Researcher: The target is bacterial Immunity protein 53, with this sequence: MKNFQWLENWYESHHDGDWEHTYGIRIETIDNPGWKIEIDIAETKFENLEQIFCLIENNENDWHGIEIKNKKYTAVGDIKKLDFLIGKFRNIISTFSKKIIVAFEE

The starting nanobody, numbered sequentially along its chain, is: EVQLVESGGGQVETGGSLRLSCQASGSLDDINRMAWFRQRPGKEREFVATIRIYNDKTTYGSSVKGRFTISRDNAKSTVYLQMNSLKPEDTAVYYCYAINPDETSWGQGTQVTVSS

Computed backbone of the complex, before any changes:
């Protein structure tokens, strides 16, 4: 499944006639240039996730940063990073949903 | 993959009650939202009720609000639809529905028939 379709499904899985009046997804361009994505995780089983802001910058054309704070996933990246930032969110959600089994290496 | 099995359908008189059950093949914790839909004869499938698994928040279709109640029992991996004050217009096949971002699942449907 492509990351954008997955994000649509994520929204549909939380849309219940009430949640979407307060919470949602925002995607916008930023002045750096690049993308910013904000995804609300309040009232979901993920709402207590936290991640301090972490910027990875290889050069001015290859950078991104993500954080999870105040029940919100916030991510920024260069003009080629929109799908990547969605994919980072998807990986976080998928890992938590499987309730990471700390297991011996196989 | 989540599999859903509905039960509790049948025939009942106008004004009567029925309780539908939907048992999921795994833990409800892997499901973000569950719902009931119905398809009345000659009509499109329509929304009846939904429950958010994380906090049990419920929402209802306008034609059933006040008469139907959706609920769940996590220990049994089961969602219920309590249908009270039934009317002939409630005659339909009722479908259970479950969703998370990776997949959606539908049950096979159970027939509810409300006689005059």
């Amino acid at each position: 499944m492509k990351n954008f379709q997955w994000l649509e499904n994520w929204y549909e899985s939380h849309h219940d006639g009430d949640w979407e009046h307060t919470y949602g997804i925002r995607i916008e361009t930023i002045d750096n240039p690049g993308w910013k994505i904000e995804i609300d995780i309040a009232e979901t089983k993920f709402e207590n996730l936290e991640q301090i802001f972490c910027l990875i910058e290889n050069n001015e054309n290859d950078w991104h940063g993500i954080e999870i704070k105040n029940k919100k996933y916030t991510a920024v990246g260069d003009i080629k990073k929109l799908d990547f930032l969605i994919g980072k969110f998807r990986n976080i959600i998928s890992t938590f949903s499987k309730k990471i089994i700390v297991a011996f290496e196989e | 993959e989540v599999q859903l099995v509905e039960s509790g359908g049948g025939q009942v008189e106008t004004g009567g009650s029925l309780r539908l059950s939907c048992q999921a093949s795994g833990s409800l914790d892997d499901i973000n939202r569950m719902a009931w839909f119905r398809q009345r004869p000659g009509k499109e499938r329509e929304f009846v009720a939904t429950i958010r698994i994380y906090n049990d928040k419920t929402t209802y279709g306008s034609s059933v609000k006040g008469r139907f109640t959706i609920s769940r029992d996590n220990a049994k991996s089961t969602v219920y639809l309590q249908m009270n004050s039934l009317k002939p217009e409630d005659t339909a096949v009722y479908y259970c529905y479950a969703i998370n971002p990776d997949e959606t699942s539908w049950g096979q449907g159970t027939q509810v028939t409300v006689s005059s």

Modeller: All structures and binding effects discussed here are predictions, not measurements.

Researcher: The first variant has histidine in place of Tyr54, a binder CDR2 residue that lies against target Glu43, Thr44, Lys45 and Glu47 and hydrogen-bonds to Glu47. True or false: this swap would boost affinity.

Modeller: False; predicted affinity goes down. No reliable pose emerges, though the smaller ring may cover that loop less well. The starting design remains the template, meaning the best design so far.

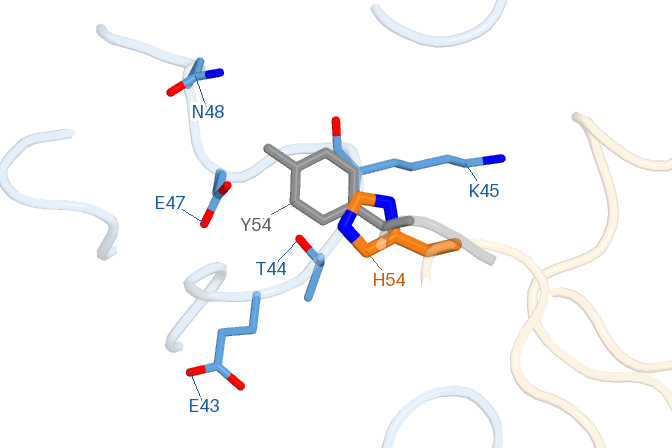
Histidine in place of Tyr54 near target Glu43, Lys45 and Glu47, with the old side chain gray, the new one orange and target residues blue. In every panel, a dashed line is a polar contact in that particular model; the discussion ignores those that don't recur across predictions.

Researcher: In CDR1, Arg33 hydrogen-bonds to the target backbone at Glu12 and His15 and rests against Asp16. Can proline in its place be regarded as beneficial?

Modeller: No, it is predicted to be highly detrimental. The binder's placement becomes uncertain. Proline cannot donate those hydrogen bonds and may also distort the loop.

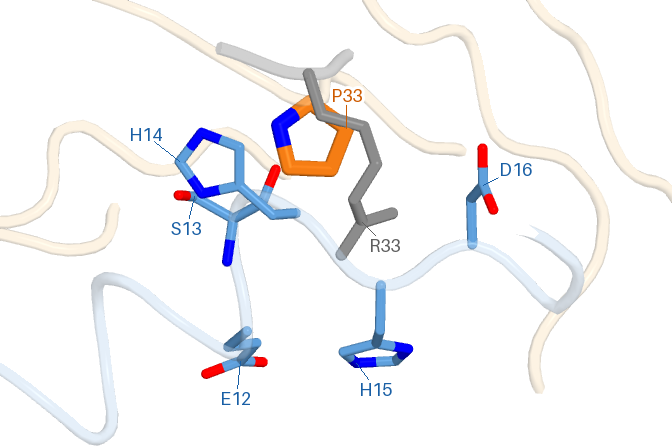
Proline in place of Arg33, with target Glu12, His15 and Asp16.

Researcher: In CDR2, Arg52 hydrogen-bonds to target His14, touches Trp19 and forms a salt bridge with Asp16. Verdict on asparagine in its place?

Modeller: Strongly detrimental in the prediction, with no dependable pose. A short, neutral amide probably lacks both the reach and the charge for this site.

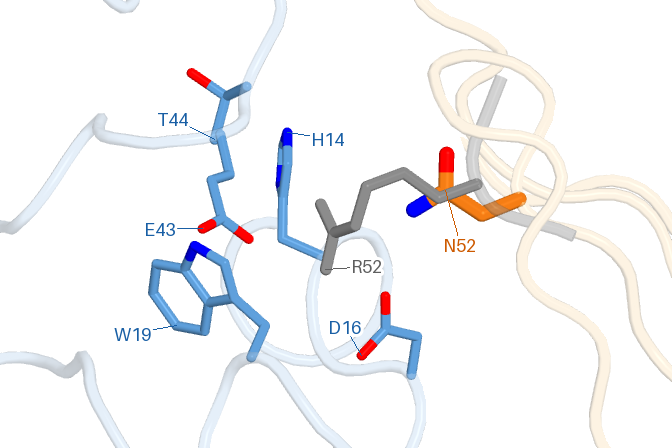
Asparagine in place of Arg52, with target His14, Asp16 and Trp19.

Researcher: Thr104, in CDR3, makes no lasting contact with the target. Would lysine in its place boost affinity?

Modeller: Yes, predicted affinity goes up. Lys104 lies against target Glu12 and forms a salt bridge with it, so the gain likely comes from reaching an acidic group with a long, positive side chain. This variant becomes the template.

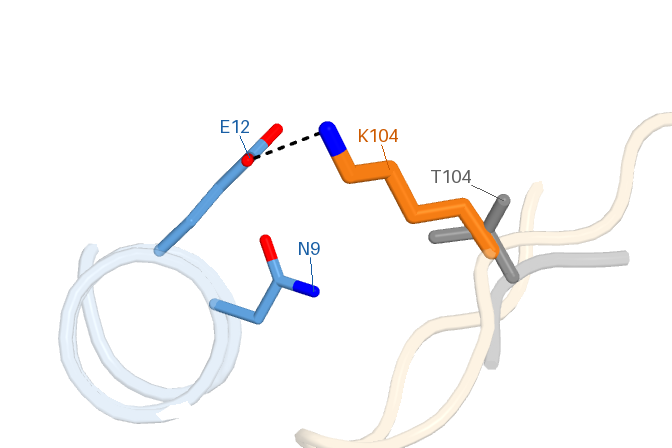
Lysine in place of Thr104, with target Asn9 and Glu12.

Researcher: Can arginine in place of Lys104, the partner of target Glu12, be regarded as beneficial?

Modeller: No, it is detrimental to modelled binding. Without a trustworthy pose, contacts cannot explain why, but positive charge alone seems insufficient here.

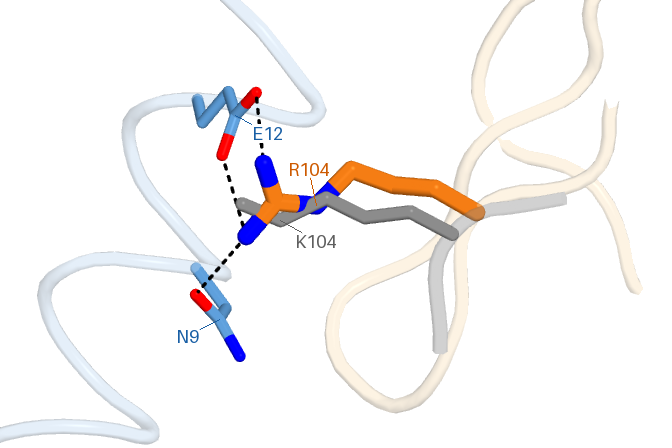
Arginine in place of Lys104, with target Asn9 and Glu12.

Researcher: Verdict on asparagine in place of binder Tyr54, which covers the target's Glu43 loop and hydrogen-bonds to Glu47?

Modeller: Detrimental, as computed. Asn54 touches target Thr44 and Lys45 and hydrogen-bonds to the Glu43 backbone, but loses Glu47. Binder Arg52 also loses a bond it makes to that backbone in the template. The new bond apparently fails to cover those losses.

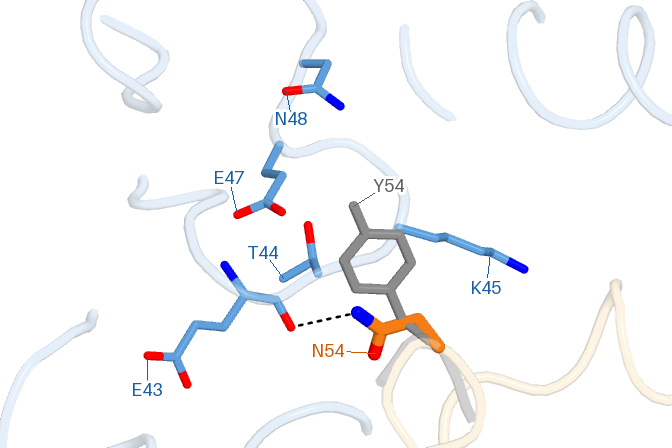
Asparagine in place of Tyr54, with target Glu43, Thr44, Lys45 and Glu47.

Researcher: Next the binder takes valine in place of Thr50, isoleucine in place of Thr59 and tyrosine in place of Ile99. Thr50 touches target Asp16, Thr59 hydrogen-bonds to that residue's backbone, and Ile99 sits against target Glu12 and Ser13. True or false: together these would raise affinity.

Modeller: False; predicted affinity falls sharply, and no pose is convincing. Removing hydroxyls near target Asp16 or crowding the helix could each matter, but this variant cannot separate them.

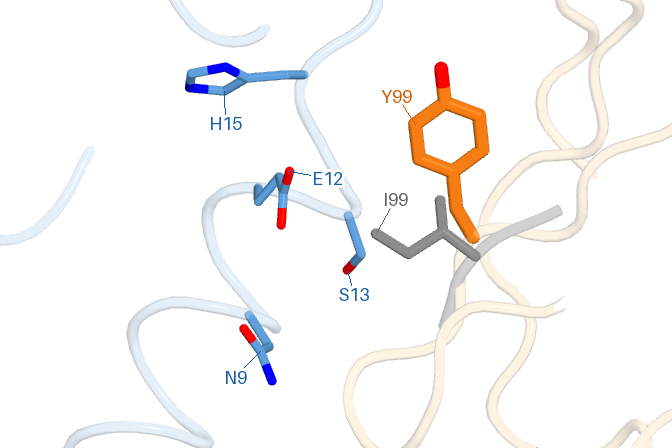
Tyrosine in place of Ile99, with target Asn9, Glu12, Ser13 and His15.

Researcher: Can phenylalanine alone in place of binder Ile99, against target Glu12 and Ser13, be considered helpful?

Modeller: No, it is predicted to be very harmful, again leaving the pose unresolved. Both variants with an aromatic residue here fare badly, which suggests there is little room against the helix.

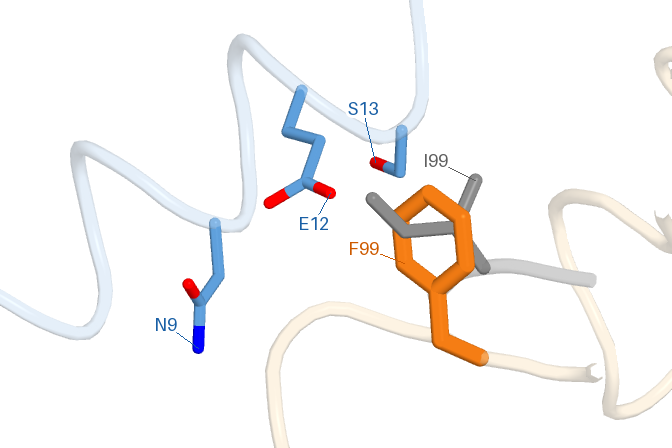
Phenylalanine in place of Ile99, with target Asn9, Glu12 and Ser13.

Researcher: Now the binder has asparagine in place of Arg52, serine in place of Asn100 and threonine in place of Lys104. Arg52 engages target His14, Asp16, Trp19 and Glu43, Asn100 grazes target Ser13, and Lys104 pairs with target Glu12. Verdict?

Modeller: Severely detrimental by prediction, with no clear placement. Asn52 is already damaging alone, and Thr104 undoes an earlier gain, so this says little about Ser100.

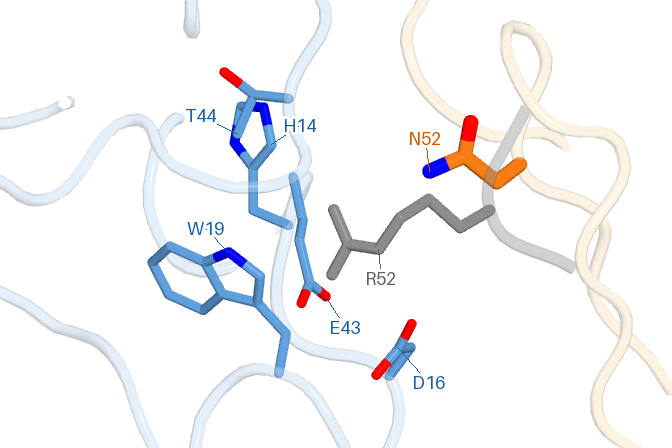
Asparagine in place of Arg52, with target His14, Asp16, Trp19 and Glu43.

Researcher: In CDR1, Asn32 touches and hydrogen-bonds to target Ser13 and His14. True or false: aspartate in its place would boost affinity.

Modeller: True, computed affinity goes up. Asp32 still touches both residues but hydrogen-bonds only to Ser13. Binder Arg33 gains contact and a backbone hydrogen bond with target Ser13, and binder Arg52 settles against target Glu43, while binder Tyr97 loses its bond to target Glu12. The negative charge may help position the nearby arginines. The template now carries Asp32 and Lys104.

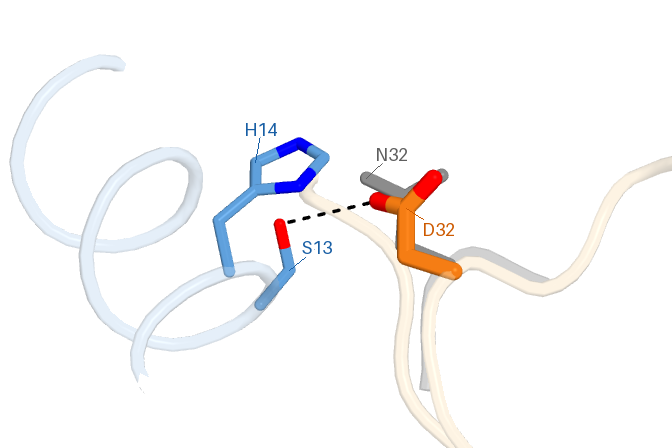
Aspartate in place of Asn32, with target Ser13 and His14.

Researcher: Binder Asp29 hydrogen-bonds through its own backbone to target Lys45. Can glutamate in its place be regarded as beneficial?

Modeller: No, it is predicted to be about neutral, so the template keeps Asp29. Glu29 retains the backbone bond and adds contact with target Phe104, which apparently contributes little.

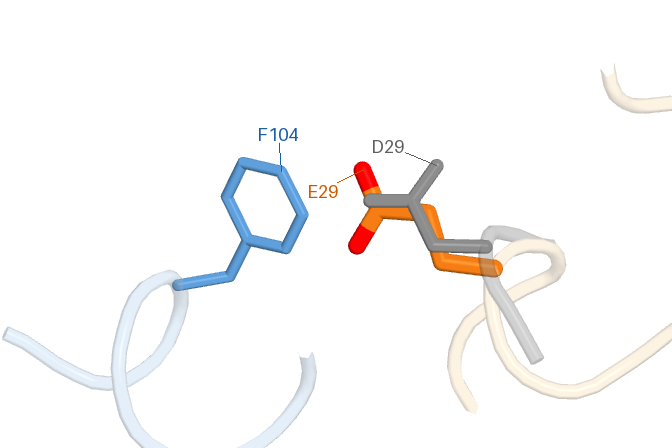
Glutamate in place of Asp29, with target Phe104.

Researcher: Verdict on proline in place of binder Lys104, which forms the salt bridge to target Glu12?

Modeller: Very detrimental to expected binding, and the pose is uncertain. Proline has no charge to offer the glutamate, and its constrained backbone may reshape CDR3.

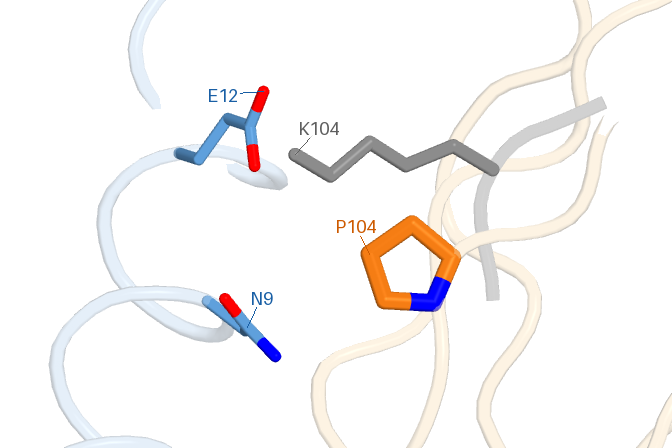
Proline in place of Lys104, with target Asn9 and Glu12.

Researcher: Consider leucine in place of Asp29, tyrosine in place of Asp32 and lysine in place of Thr59. These binder residues contact target Lys45, the Ser13 and His14 pair, and the Asp16 backbone, respectively. True or false: the combination would boost affinity.

Modeller: False; predicted affinity drops steeply. Leu29 keeps its backbone bond, and Tyr32 spreads over target Trp10, Ser13, His14, Lys45 and Phe46. However, Lys59 loses the Asp16 bond and only brushes target Gly17, while binder Arg33 and Thr50 let go of target Ser13 and Asp16, respectively. Broader contact seems a poor trade for those polar interactions, though no single swap can be blamed.

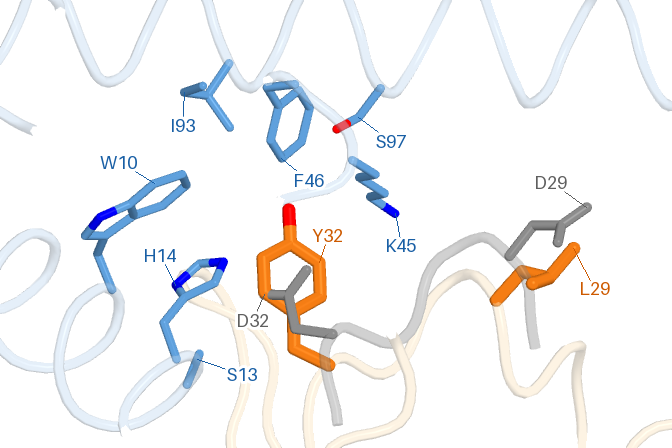
Tyrosine in place of Asp32 and leucine in place of Asp29, with target Trp10, Ser13, His14, Lys45 and Phe46.

Researcher: Binder Arg52 spans target His14, Asp16, Trp19 and Glu43. Can tyrosine in its place improve engagement?

Modeller: No, the predicted loss is large, and no pose is credible. Like asparagine, tyrosine cannot form the salt bridge, so size and polarity are probably no substitute for arginine's charged tip.

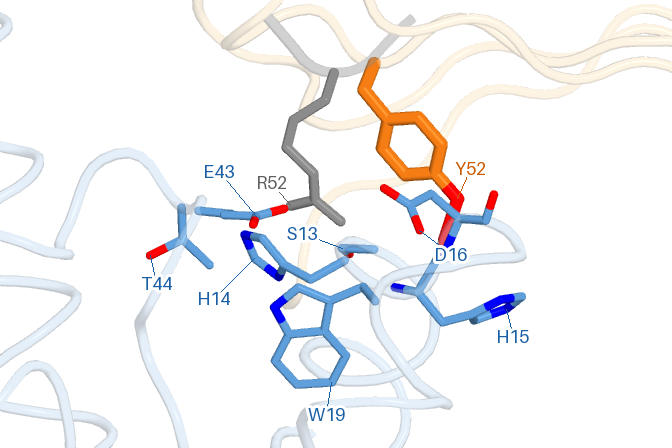
Tyrosine in place of Arg52, with target His14, Asp16, Trp19 and Glu43.

Researcher: Verdict on isoleucine in place of Asn100, a CDR3 residue in only faint contact with target Ser13?

Modeller: Strongly detrimental, as modelled, with no settled pose. That faint contact does not explain so large an effect. Asparagine may instead support the loop's shape.

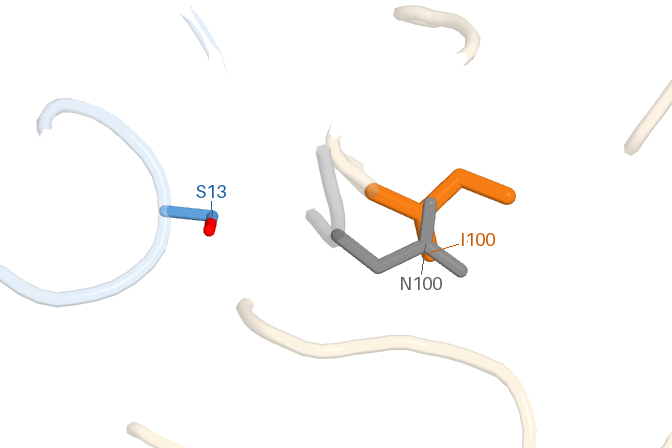
Isoleucine in place of Asn100, with target Ser13.

Researcher: Binder Asp32 hydrogen-bonds to target Ser13 and leans on His14. True or false: glutamine in its place would raise affinity.

Modeller: False; expected affinity goes far down, and the binder cannot be placed reliably. Glutamine is neutral and longer than either aspartate or asparagine, suggesting that this position suits a short side chain, preferably acidic.

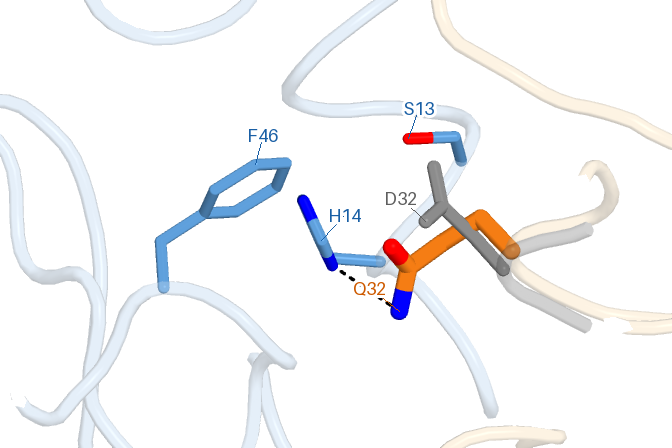
Glutamine in place of Asp32, with target Ser13, His14 and Phe46.

Researcher: Can phenylalanine in place of binder Tyr54, which lies along the target's Glu43 loop and bonds to Glu47, be regarded as beneficial?

Modeller: No, it is predicted to be detrimental. The ring keeps the same neighbours but loses the Glu47 hydrogen bond. Binder Arg52 also loses a bond to target His14 and its packing against Glu43, and binder Arg33 no longer rests on target Ser13. All three replacements at position 54 lack tyrosine's hydroxyl, which likely helps secure this region.

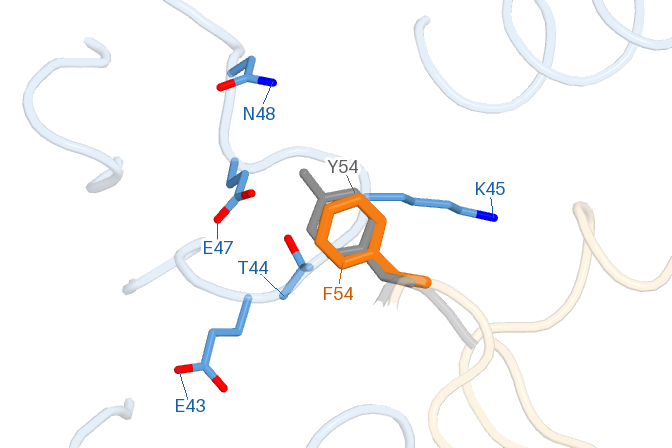
Phenylalanine in place of Tyr54, with target Glu43, Thr44, Lys45 and Glu47.

Researcher: Take isoleucine in place of Asp30, phenylalanine in place of Ile31 and glycine in place of Asp56. Binder Asp30 touches target Ile101, while the other two have no consistent target contact. Verdict?

Modeller: Beneficial in the prediction, and all three swaps enter the template. Ile30 rests against target Ile101, Phe31 just grazes target Lys45, and Gly56 makes no lasting contact. Pairing two hydrophobic side chains may help, as may shedding negative charge near an acidic surface, but the individual contributions are unknown.

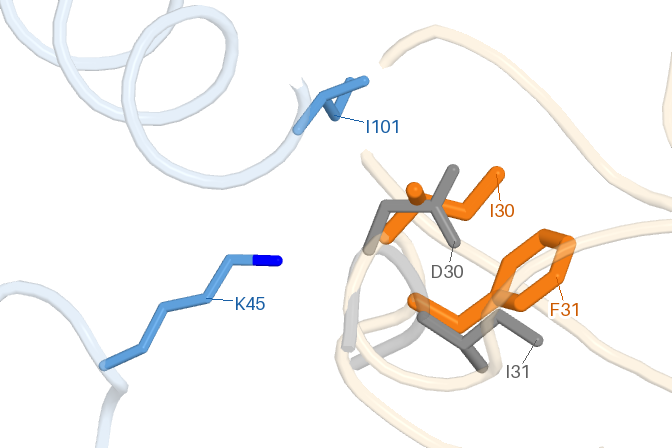
Isoleucine in place of Asp30 and phenylalanine in place of Ile31, with target Lys45 and Ile101.

Researcher: Which design is best overall?

Modeller: That last template, carrying Ile30, Phe31, Asp32, Gly56 and Lys104. Its predicted binding is far better than the starting design's, and its confidently modelled interface includes a salt bridge from binder Asp32 to target Lys45. Its sequence is: EVQLVESGGGQVETGGSLRLSCQASGSLDIFDRMAWFRQRPGKEREFVATIRIYNGKTTYGSSVKGRFTISRDNAKSTVYLQMNSLKPEDTAVYYCYAINPDEKSWGQGTQVTVSS

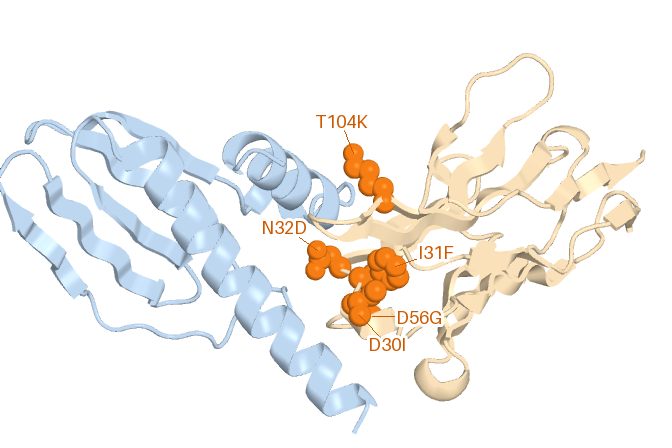
The whole final complex, with the target pale blue, the binder pale orange and side chains that differ from the start as orange spheres.

Researcher: What does this target want from a binder?

Modeller: The predictions favor precisely placed polar groups along the target's Glu12 to Trp19 stretch and its Glu43 to Glu47 loop. On the binder, that means Arg33 for bonds to the target backbone, Arg52 for target His14 and Asp16, Tyr54 with its hydroxyl for target Glu47, and lysine specifically at 104 for target Glu12. They also favor a short acidic residue at binder position 32, retaining Ile99 and Asn100, and taking Ile30, Phe31 and Gly56 as a group.

They argue against proline at binder positions 33 and 104, aromatic rings at 99, longer side chains at 32 and neutral replacements for Arg52. Extra contact alone is not expected to help, especially when it costs existing hydrogen bonds.